The target is the RNA-binding protein KhpA from a Deltaproteobacteria bacterium: MKELVTFIARTLAEEPEEVEVHAAEDHVIELRLAPDDVGRIIGRRGKTAKAIRTLLAVGGDGWDLDIAGHGEDDEDEDGDVDEDDRD

The starting binder is a nanobody: QVQLVESGGSLVQPGGSLRLSCAASGRISSSYHVGWFRQAPGKEREFVAAIRWSGGSTNYADSAKGRFTLSRDNTKNTVYLQMNSLKPDDTAVYYCAAGDGLTPGLSAEYVEYWGQGTQVTVSS

In silico complex, binder last:
């Protein structure tokens, strides 16, 4: 399943080298790509992402999909976070 | 299929706090994000905060970090936005949103589901 997601994402992305796909816990495929490509994968009103989810469902493995740009979901935001707020 | 109903919008003073609620009905995919966008007068709808529905991390727009906290009630299909240290610039209609990939910088056109909005006004 992750190979299918990788192929689709690299086909749609303008920066296919930035596409990373990992099978995570709880049957979630984590798709990470360039921030400017996130919208291309999601599509207007989510229709492209919903189509990808449908393909995963047809595969019968119960995989879910988590889409984010690199550094947007788990990235340290620049500098001003609570980490330096400890006095 | 998914319906989102916001509540809690009000008039508050600068420096005040407000908690918004979004009740979701229908089936939400565990990998969807649920969160908030806002639209100030004369501006486009912009991302505020979102949480991945199942066990997910939260993410926040720069304007919300340190002041707003998004949380979810584990026993309900409800997310909350706790807004502290409110400023006049936070005045907007706040919309609950659900779909894939709700992250900072995502254009509103990619959102699958919207609520009807709740007005937040920060004014002396």
């Amino acid at each position: 399943m992750k190979e299918l997601v990788t192929f689709i994402a690299r086909t749609l992305a303008e920066e296919p080298e930035e596409v990373e796909v990992h099978a995570a816990e709880d049957h979630v495929i984590e798709l990470r790509l360039a921030p400017d490509d996130v919208g291309r994968i999601i599509g207007r009103r989510g229709k492209t992402a919903k189509a990808i989810r449908t393909l995963l469902a047809v595969g019968g493995d119960g995989w879910d999909l988590d889409i984010a740009g690199h550094g947007e979901d788990d990235e340290d935001e620049d500098g001003d976070v609570d980490e330096d707020d400890r006095d | 299929q998914v319906q989102l109903v916001e509540s809690g919008g009000s008039l508050v003073q600068p420096g005040g706090s407000l908690r918004l609620s979004c009740a979701a009905s229908g089936r939400i995919s565990s990998s969807y994000h649920v969160g908030w966008f806002r639209q100030a007068p004369g501006k486009e709808r912009e991302f505020v905060a979102a949480i991945r529905w199942s066990g997910g991390s939260t993410n926040y727009a720069d304007s919300a970090k340190g002041r707003f906290t998004l949380s979810r009630d584990n026993t309900k299909n409800t997310v909350y936005l706790q807004m502290n240290s409110l400023k006049p610039d936070d005045t907007a209609v706040y919309y609950c949103a659900a779909g894939d990939g709700l992250t900072p910088g995502l254009s509103a056109e990619y959102v699958e589901y919207w609520g009807q909005g709740t007005q937040v006004t920060v004014s002396s």

Numbering runs sequentially along each chain, without an antibody scheme. The site on KhpA spans helical residues (Gly39, Ile42, Ala49, Lys50, Arg53), a loop from Gly43 to Gly46, and a strand from Asp64 to Ile67, with Glu72 beyond it. All structures and outcomes here come from computation, not experiment. Each variant is built on and compared with the template, the best design so far, initially the starting nanobody.

What does Asp100Trp/Tyr110Phe do in CDR3? Asp100 forms a salt bridge with the target's Arg53 and rests against Ile42, Ala49 and Ile67. Tyr110 lies on the target's Gly39, Ile42 and Gly43, with a backbone-to-backbone hydrogen bond to Gly46. Predicted binding is weaker, and the variant cannot be placed reliably. Trading a small acid for a bulky ring may be costly, though the lost tyrosine hydroxyl could also matter.

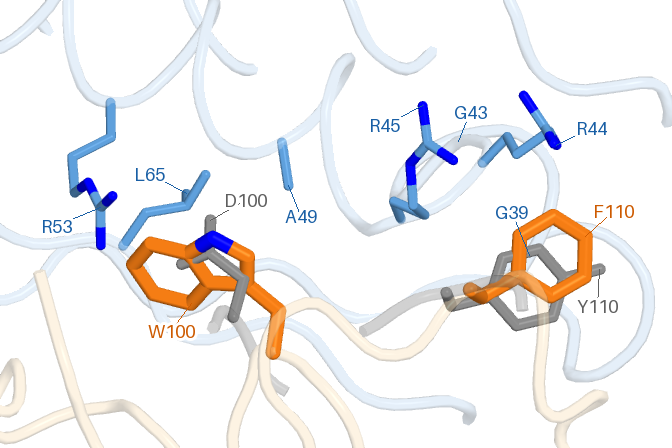
Asp100Trp/Tyr110Phe near target residues Gly39, Gly43, Ala49 and Arg53, with old side chains gray, new ones orange and the target's residues blue. Each close-up shows one of several predicted models, with close polar atoms joined by dashes; the text follows the consensus of the predictions, so the two can differ.

How does Glu112Ala fare? This CDR3 glutamate pairs with the target's Lys50 and leans on Arg45. Predicted binding is about the same, so the template stays. Alanine only grazes the target, binder Tyr113 settles against Lys50, and binder Ser29 loses its hydrogen bond to Arg53. The salt bridge seems dispensable, perhaps because the tyrosine compensates.

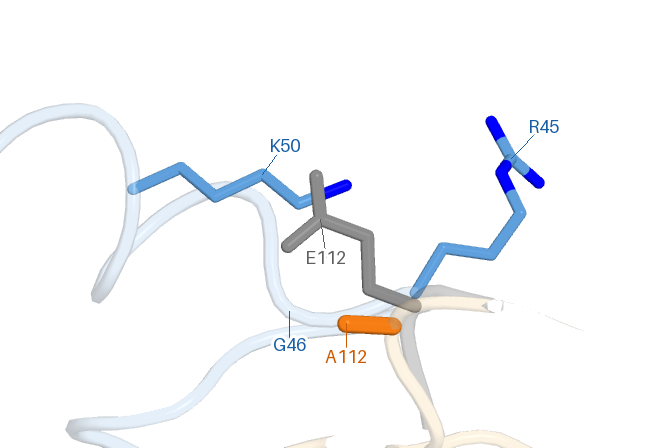
Glu112Ala beside the target's Arg45, Gly46 and Lys50.

What follows from Asp100Glu, which lengthens the acid paired with the target's Arg53? Predicted binding is much weaker, and no dependable pose emerges. Charge alone is evidently not enough. An extra methylene probably pushes the carboxylate out of position in the space bordered by the target's Ile42, Ala49 and Ile67.

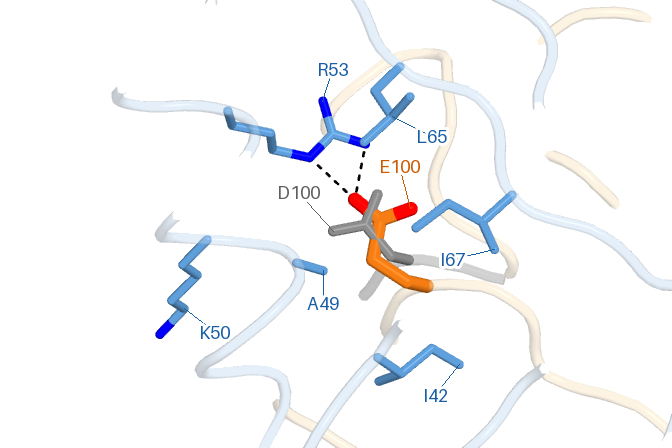
Asp100Glu among the target's Ile42, Ala49, Arg53 and Ile67.

What happens with Ser57His/Gly101Met? Ser57 in CDR2 brushes the target's Asp73, and Gly101 in CDR3 just reaches Ile42 and Ile67. The pair gives weaker predicted binding and an uncertain placement. Methionine may crowd a spot where glycine needs almost no room, but the histidine could equally be responsible.

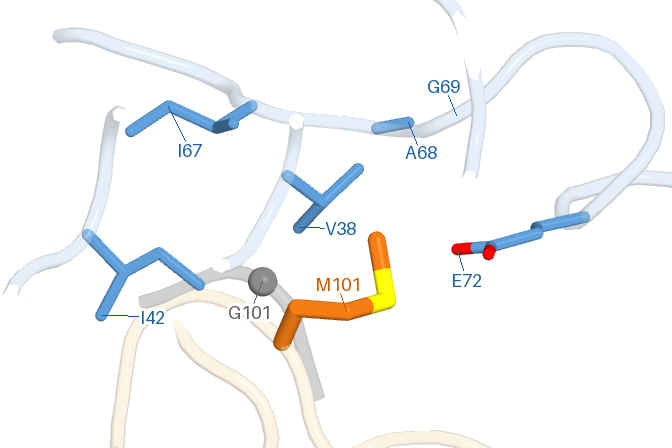
Gly101Met near the target's Val38, Ile42 and Ile67.

What is the effect of Glu112Trp, which puts a large ring in place of the glutamate touching the target's Arg45 and Lys50? Much weaker binding is predicted, with no trustworthy pose. Alanine also removes the charge and is tolerated, so bulk beside the target's loop is the likelier problem.

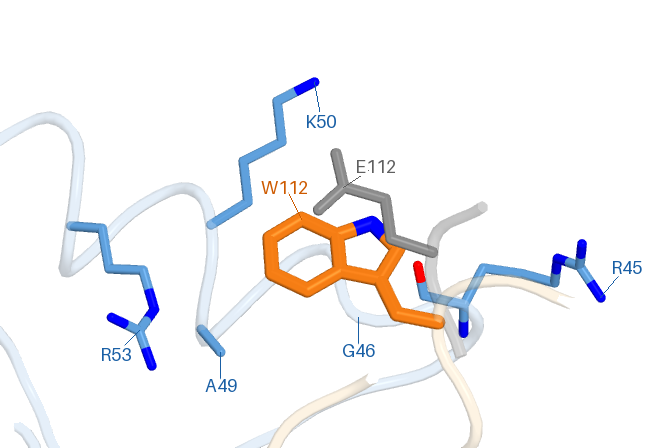
Glu112Trp with the target's Arg45, Gly46 and Lys50.

How does Ser29Lys/Thr103Lys compare? Ser29 in CDR1 hydrogen-bonds to the target's Arg53 and Asp64, while Thr103 in CDR3 touches and hydrogen-bonds to Glu72. Predicted binding hardly changes, and neither lysine is kept. The pose shifts, with Lys29 lying against Arg53 and Lys103 forming a salt bridge with Glu72. Binder Ser31 gains a hydrogen bond to Arg53 but loses its backbone bond to Asp64. Gains and losses appear to cancel.

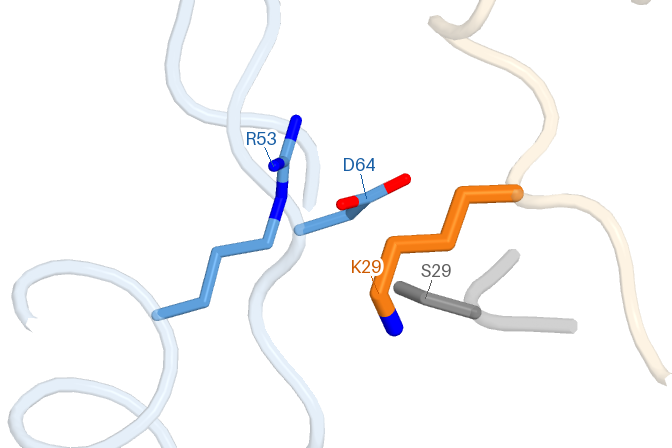
Ser29Lys next to the target's Arg53 and Asp64.

What about Asp100Ala/Pro104Arg? Asp100 holds the salt bridge to the target's Arg53, whereas Pro104, also in CDR3, only skims Glu72. Predicted binding weakens, and the binder's position becomes unclear. Alanine cannot pair with arginine, and removing proline may loosen the loop, so either mutation could contribute.

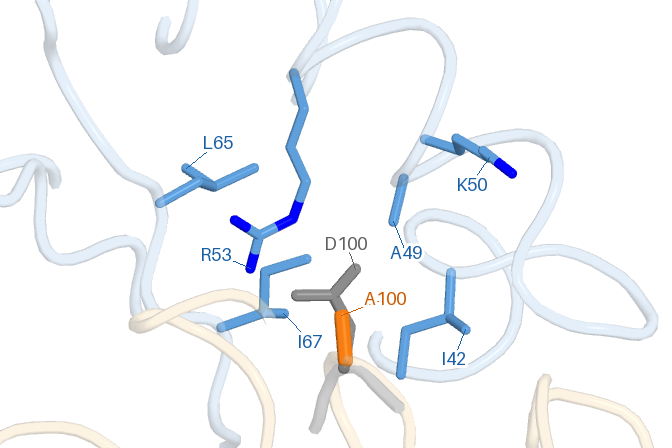
Asp100Ala laid onto the earlier design's pose, near the target's Ile42, Ala49, Arg53 and Ile67.

How does Asp100Gln behave, with a neutral amide replacing the acid that faces the target's Arg53? The result is weaker predicted binding without a reliable pose. Glutamine is both longer and uncharged. Together with the glutamate variant, this suggests that the site favors aspartate's short reach, probably along with its charge.

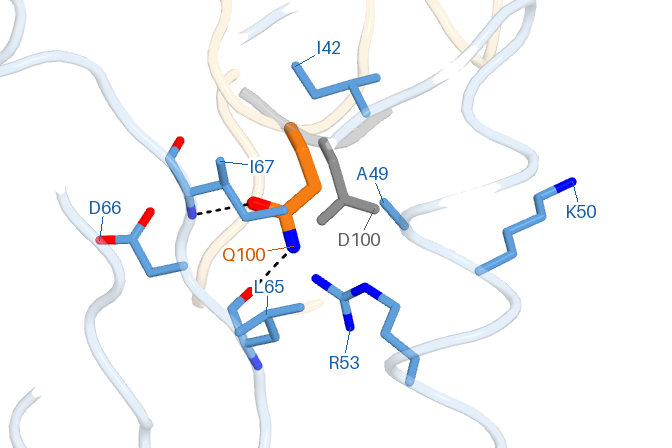
Asp100Gln surrounded by the target's Ile42, Ala49, Arg53 and Ile67.

What comes of Ser30Asn/Glu112Ile? Ser30 in CDR1 hydrogen-bonds to the target's Asp64, and Glu112 contacts Arg45 and Lys50. Predicted binding is far weaker, and the complex cannot be modelled with confidence. Branched isoleucine may fit poorly where tryptophan also does, although the larger residue at position 30 may share the blame.

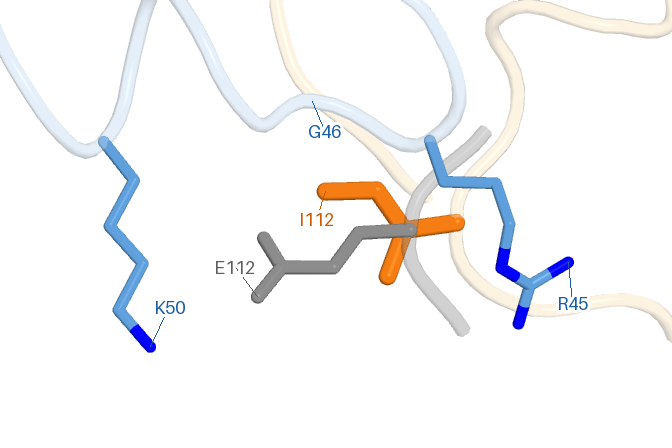
Glu112Ile alongside the target's Arg45, Gly46 and Lys50.

Where does Ser31Gly/Gly101Val lead? Ser31 in CDR1 hydrogen-bonds to the target's Asp64 through backbone and side chain, and Gly101 lightly touches Ile42 and Ile67. Binding is predicted to be weaker, with the pose unresolved. The variant removes a bonding hydroxyl and adds bulk near the isoleucines, and these effects cannot be separated.

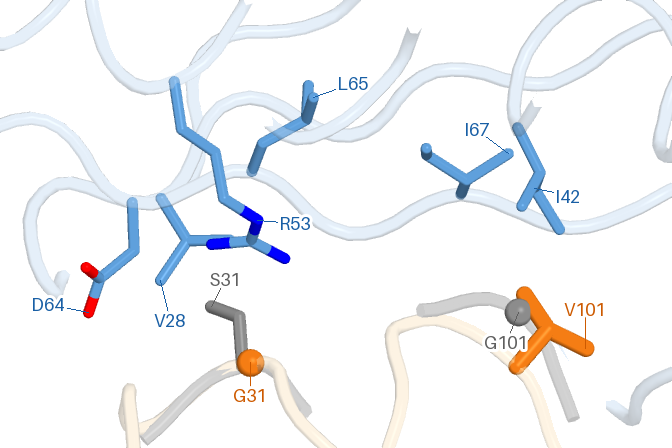
Ser31Gly/Gly101Val with the target's Ile42, Arg53, Asp64 and Ile67.

What does Ser30Gly do, removing a serine that hydrogen-bonds to the target's Asp64? Predicted binding is stronger, and this variant becomes the template. Glycine makes only faint contact with Asp64, so the contacts do not explain the gain. Its backbone freedom may let CDR1 sit more comfortably.

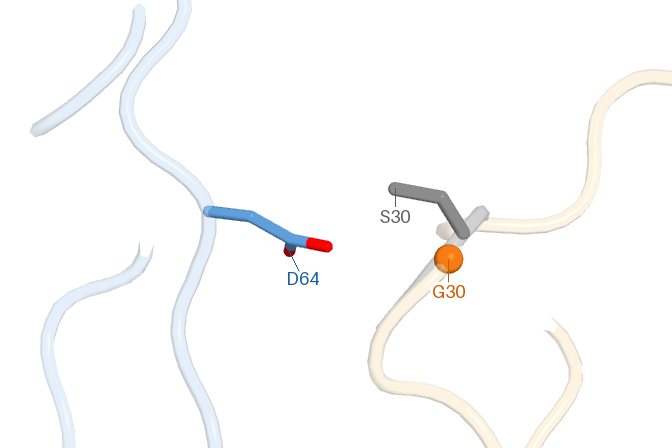
Ser30Gly and the target's Asp64.

How does Gly56Pro turn out, at a CDR2 position with no steady target contact? It weakens predicted binding. The pose shifts, and proline just brushes the target's Asp76. Its ring restricts the backbone and may reshape CDR2, a plausible way for a residue outside the interface to matter.

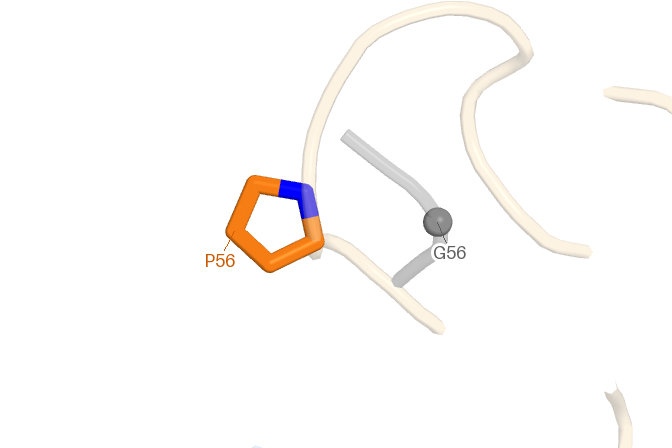
Gly56Pro, with no target residue close enough to be drawn.

What results from Tyr32His/Tyr113Trp? Tyr32 in CDR1 rests against the target's Arg53, and Tyr113 in CDR3 grazes Lys50. Stronger binding is predicted, and both mutations join Gly30 in the template. His32 keeps the contact with Arg53 and adds a hydrogen bond, which a neutral histidine can accept. Trp113 has no steady target contact, and binder Glu112 loses its salt bridge to Lys50. The new bond is a plausible cause, but neither mutation is tested alone.

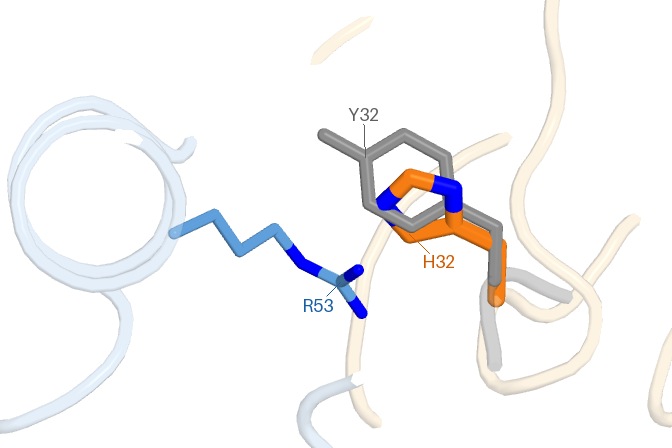
Tyr32His beside the target's Arg53.

What happens with His32Tyr/Asp100Glu? Both original residues engage the target's Arg53, His32 through a hydrogen bond and Asp100 through a salt bridge. Predicted binding becomes much weaker, and no convincing pose is found. Asp100Glu alone does similar damage earlier, so it is probably sufficient here, leaving the effect of the restored tyrosine unknown.

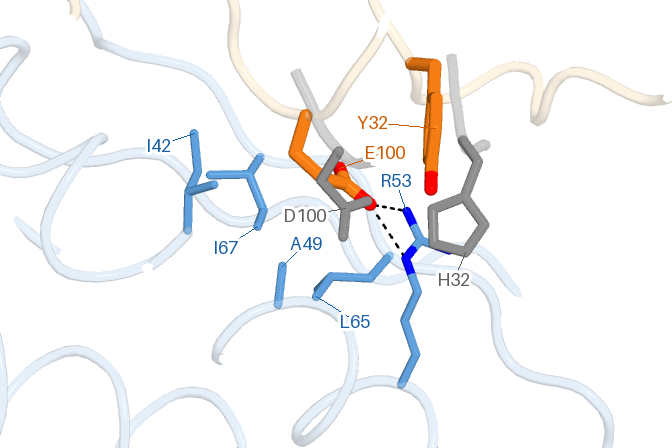
His32Tyr/Asp100Glu near the target's Ile42, Ala49, Arg53 and Ile67.

How does Glu112Ala fare on this template, where the glutamate leans on the target's Arg45 without pairing with Lys50? Predicted binding is essentially unchanged, and Glu112 stays. Alanine lightly touches Arg45, Gly46 and Lys50, while binder Trp113 comes to rest on Lys50. Again, a neighboring ring may make up for the smaller side chain.

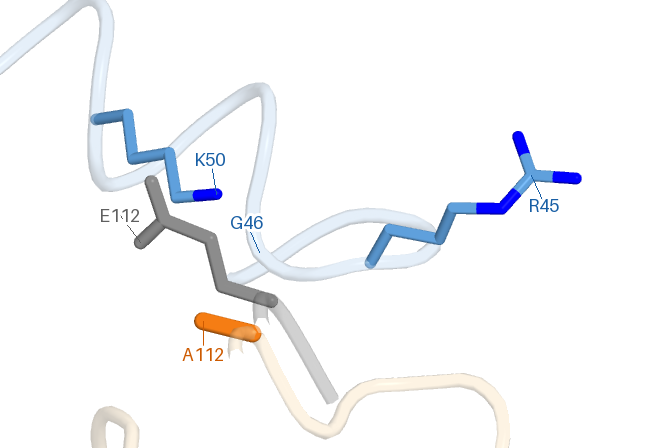
Glu112Ala near the target's Arg45, Gly46 and Lys50.

What is the effect of Thr103Asn, now that the threonine only skims the target's Glu72? The variant is level with the template in predicted binding and is not kept. Asparagine lies against Glu72 and hydrogen-bonds to it, but binder Tyr110 loses its packing against Ile42. A polar gain at the edge may be offset by that nonpolar loss.

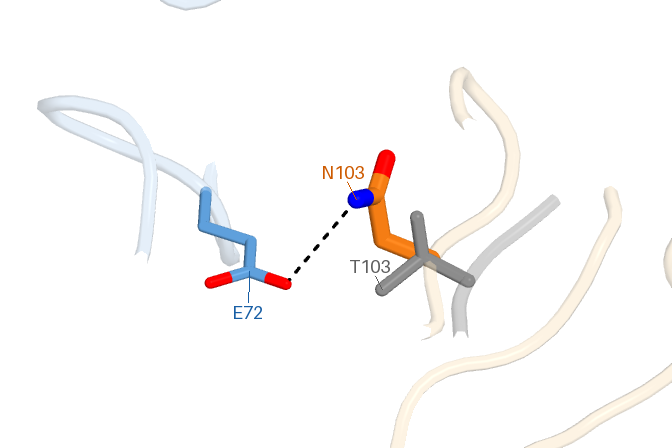
Thr103Asn with the target's Glu72.

What does Gly30Ser/Ser57Leu bring? Gly30 sits lightly against the target's Asp64, and Ser57 now has no steady contact. Predicted binding is weaker. The restored serine only grazes Asp64, Leu57 lies against the target's Asp73 and Asp76, and binder Thr103 presses on Glu72. Undoing the helpful glycine could account for the result, and leucine is also a poor chemical match for acids.

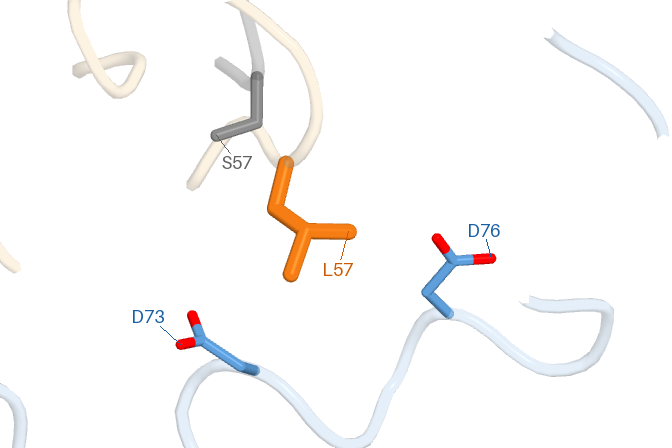
Ser57Leu next to the target's Asp73 and Asp76.

How does Arg52Tyr compare, replacing the CDR2 arginine that forms a salt bridge with the target's Asp66? Predicted binding stays about the same, so arginine remains. Tyrosine rests against Asp66 and hydrogen-bonds to it, and binder Tyr110 gains contact with the target's Arg44. A neutral hydrogen-bond donor seems able to stand in for the charge.

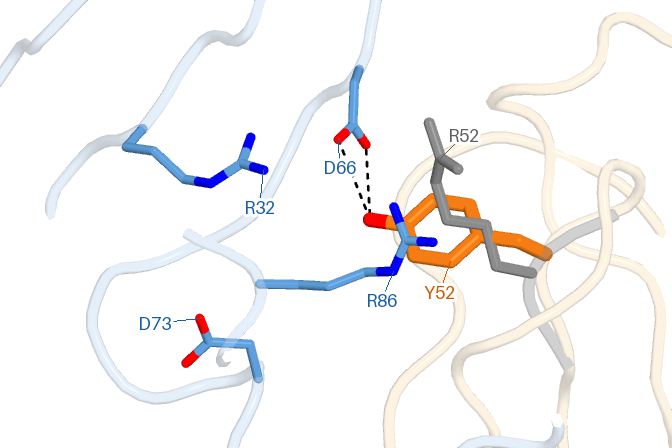
Arg52Tyr near the target's Arg32, Asp66 and Asp73.

The best design overall carries Ser30Gly/Tyr32His/Tyr113Trp. Its predicted binding is much stronger than the starting nanobody's, and its modelled interface is moderately confident.

Its sequence is: QVQLVESGGSLVQPGGSLRLSCAASGRISGSHHVGWFRQAPGKEREFVAAIRWSGGSTNYADSAKGRFTLSRDNTKNTVYLQMNSLKPDDTAVYYCAAGDGLTPGLSAEYVEWWGQGTQVTVSS

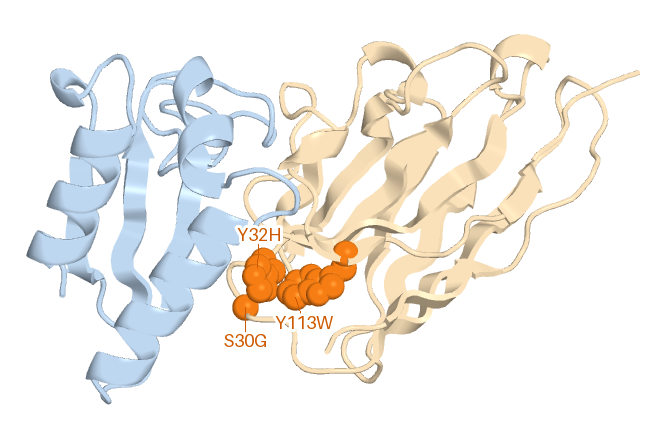
The whole final complex, with the target pale blue, the binder pale orange and the side chains that differ from the start as orange spheres.

The predictions favor a binder organized around the target's Arg53. Binder position 100 calls for aspartate, a short acid that pairs with this arginine while fitting against Ile42, Ala49 and Ile67. In CDR1, Ser29 and His32 also hydrogen-bond to Arg53, Ser29 and Ser31 bond to the target's Asp64, and glycine is preferred at position 30. Histidine at 32 is supported only together with Trp113.

Elsewhere in the model, the binder's Leu106 and Tyr110 supply nonpolar cover for the target's Ile42, and the backbones of Glu109 and Tyr110 bond to the target's Arg45 and Gly46. Position 52 can meet the target's Asp66 with arginine or tyrosine. Position 112 accepts glutamate or alanine, and new polar contacts from position 103 to the target's Glu72 bring no clear predicted gain.

The predictions argue against replacing Asp100, even with glutamate, and against tryptophan at 112 or proline at 56. Isoleucine at 112 and larger side chains at 57 and 101 also look unfavorable, though that evidence comes only from paired mutations.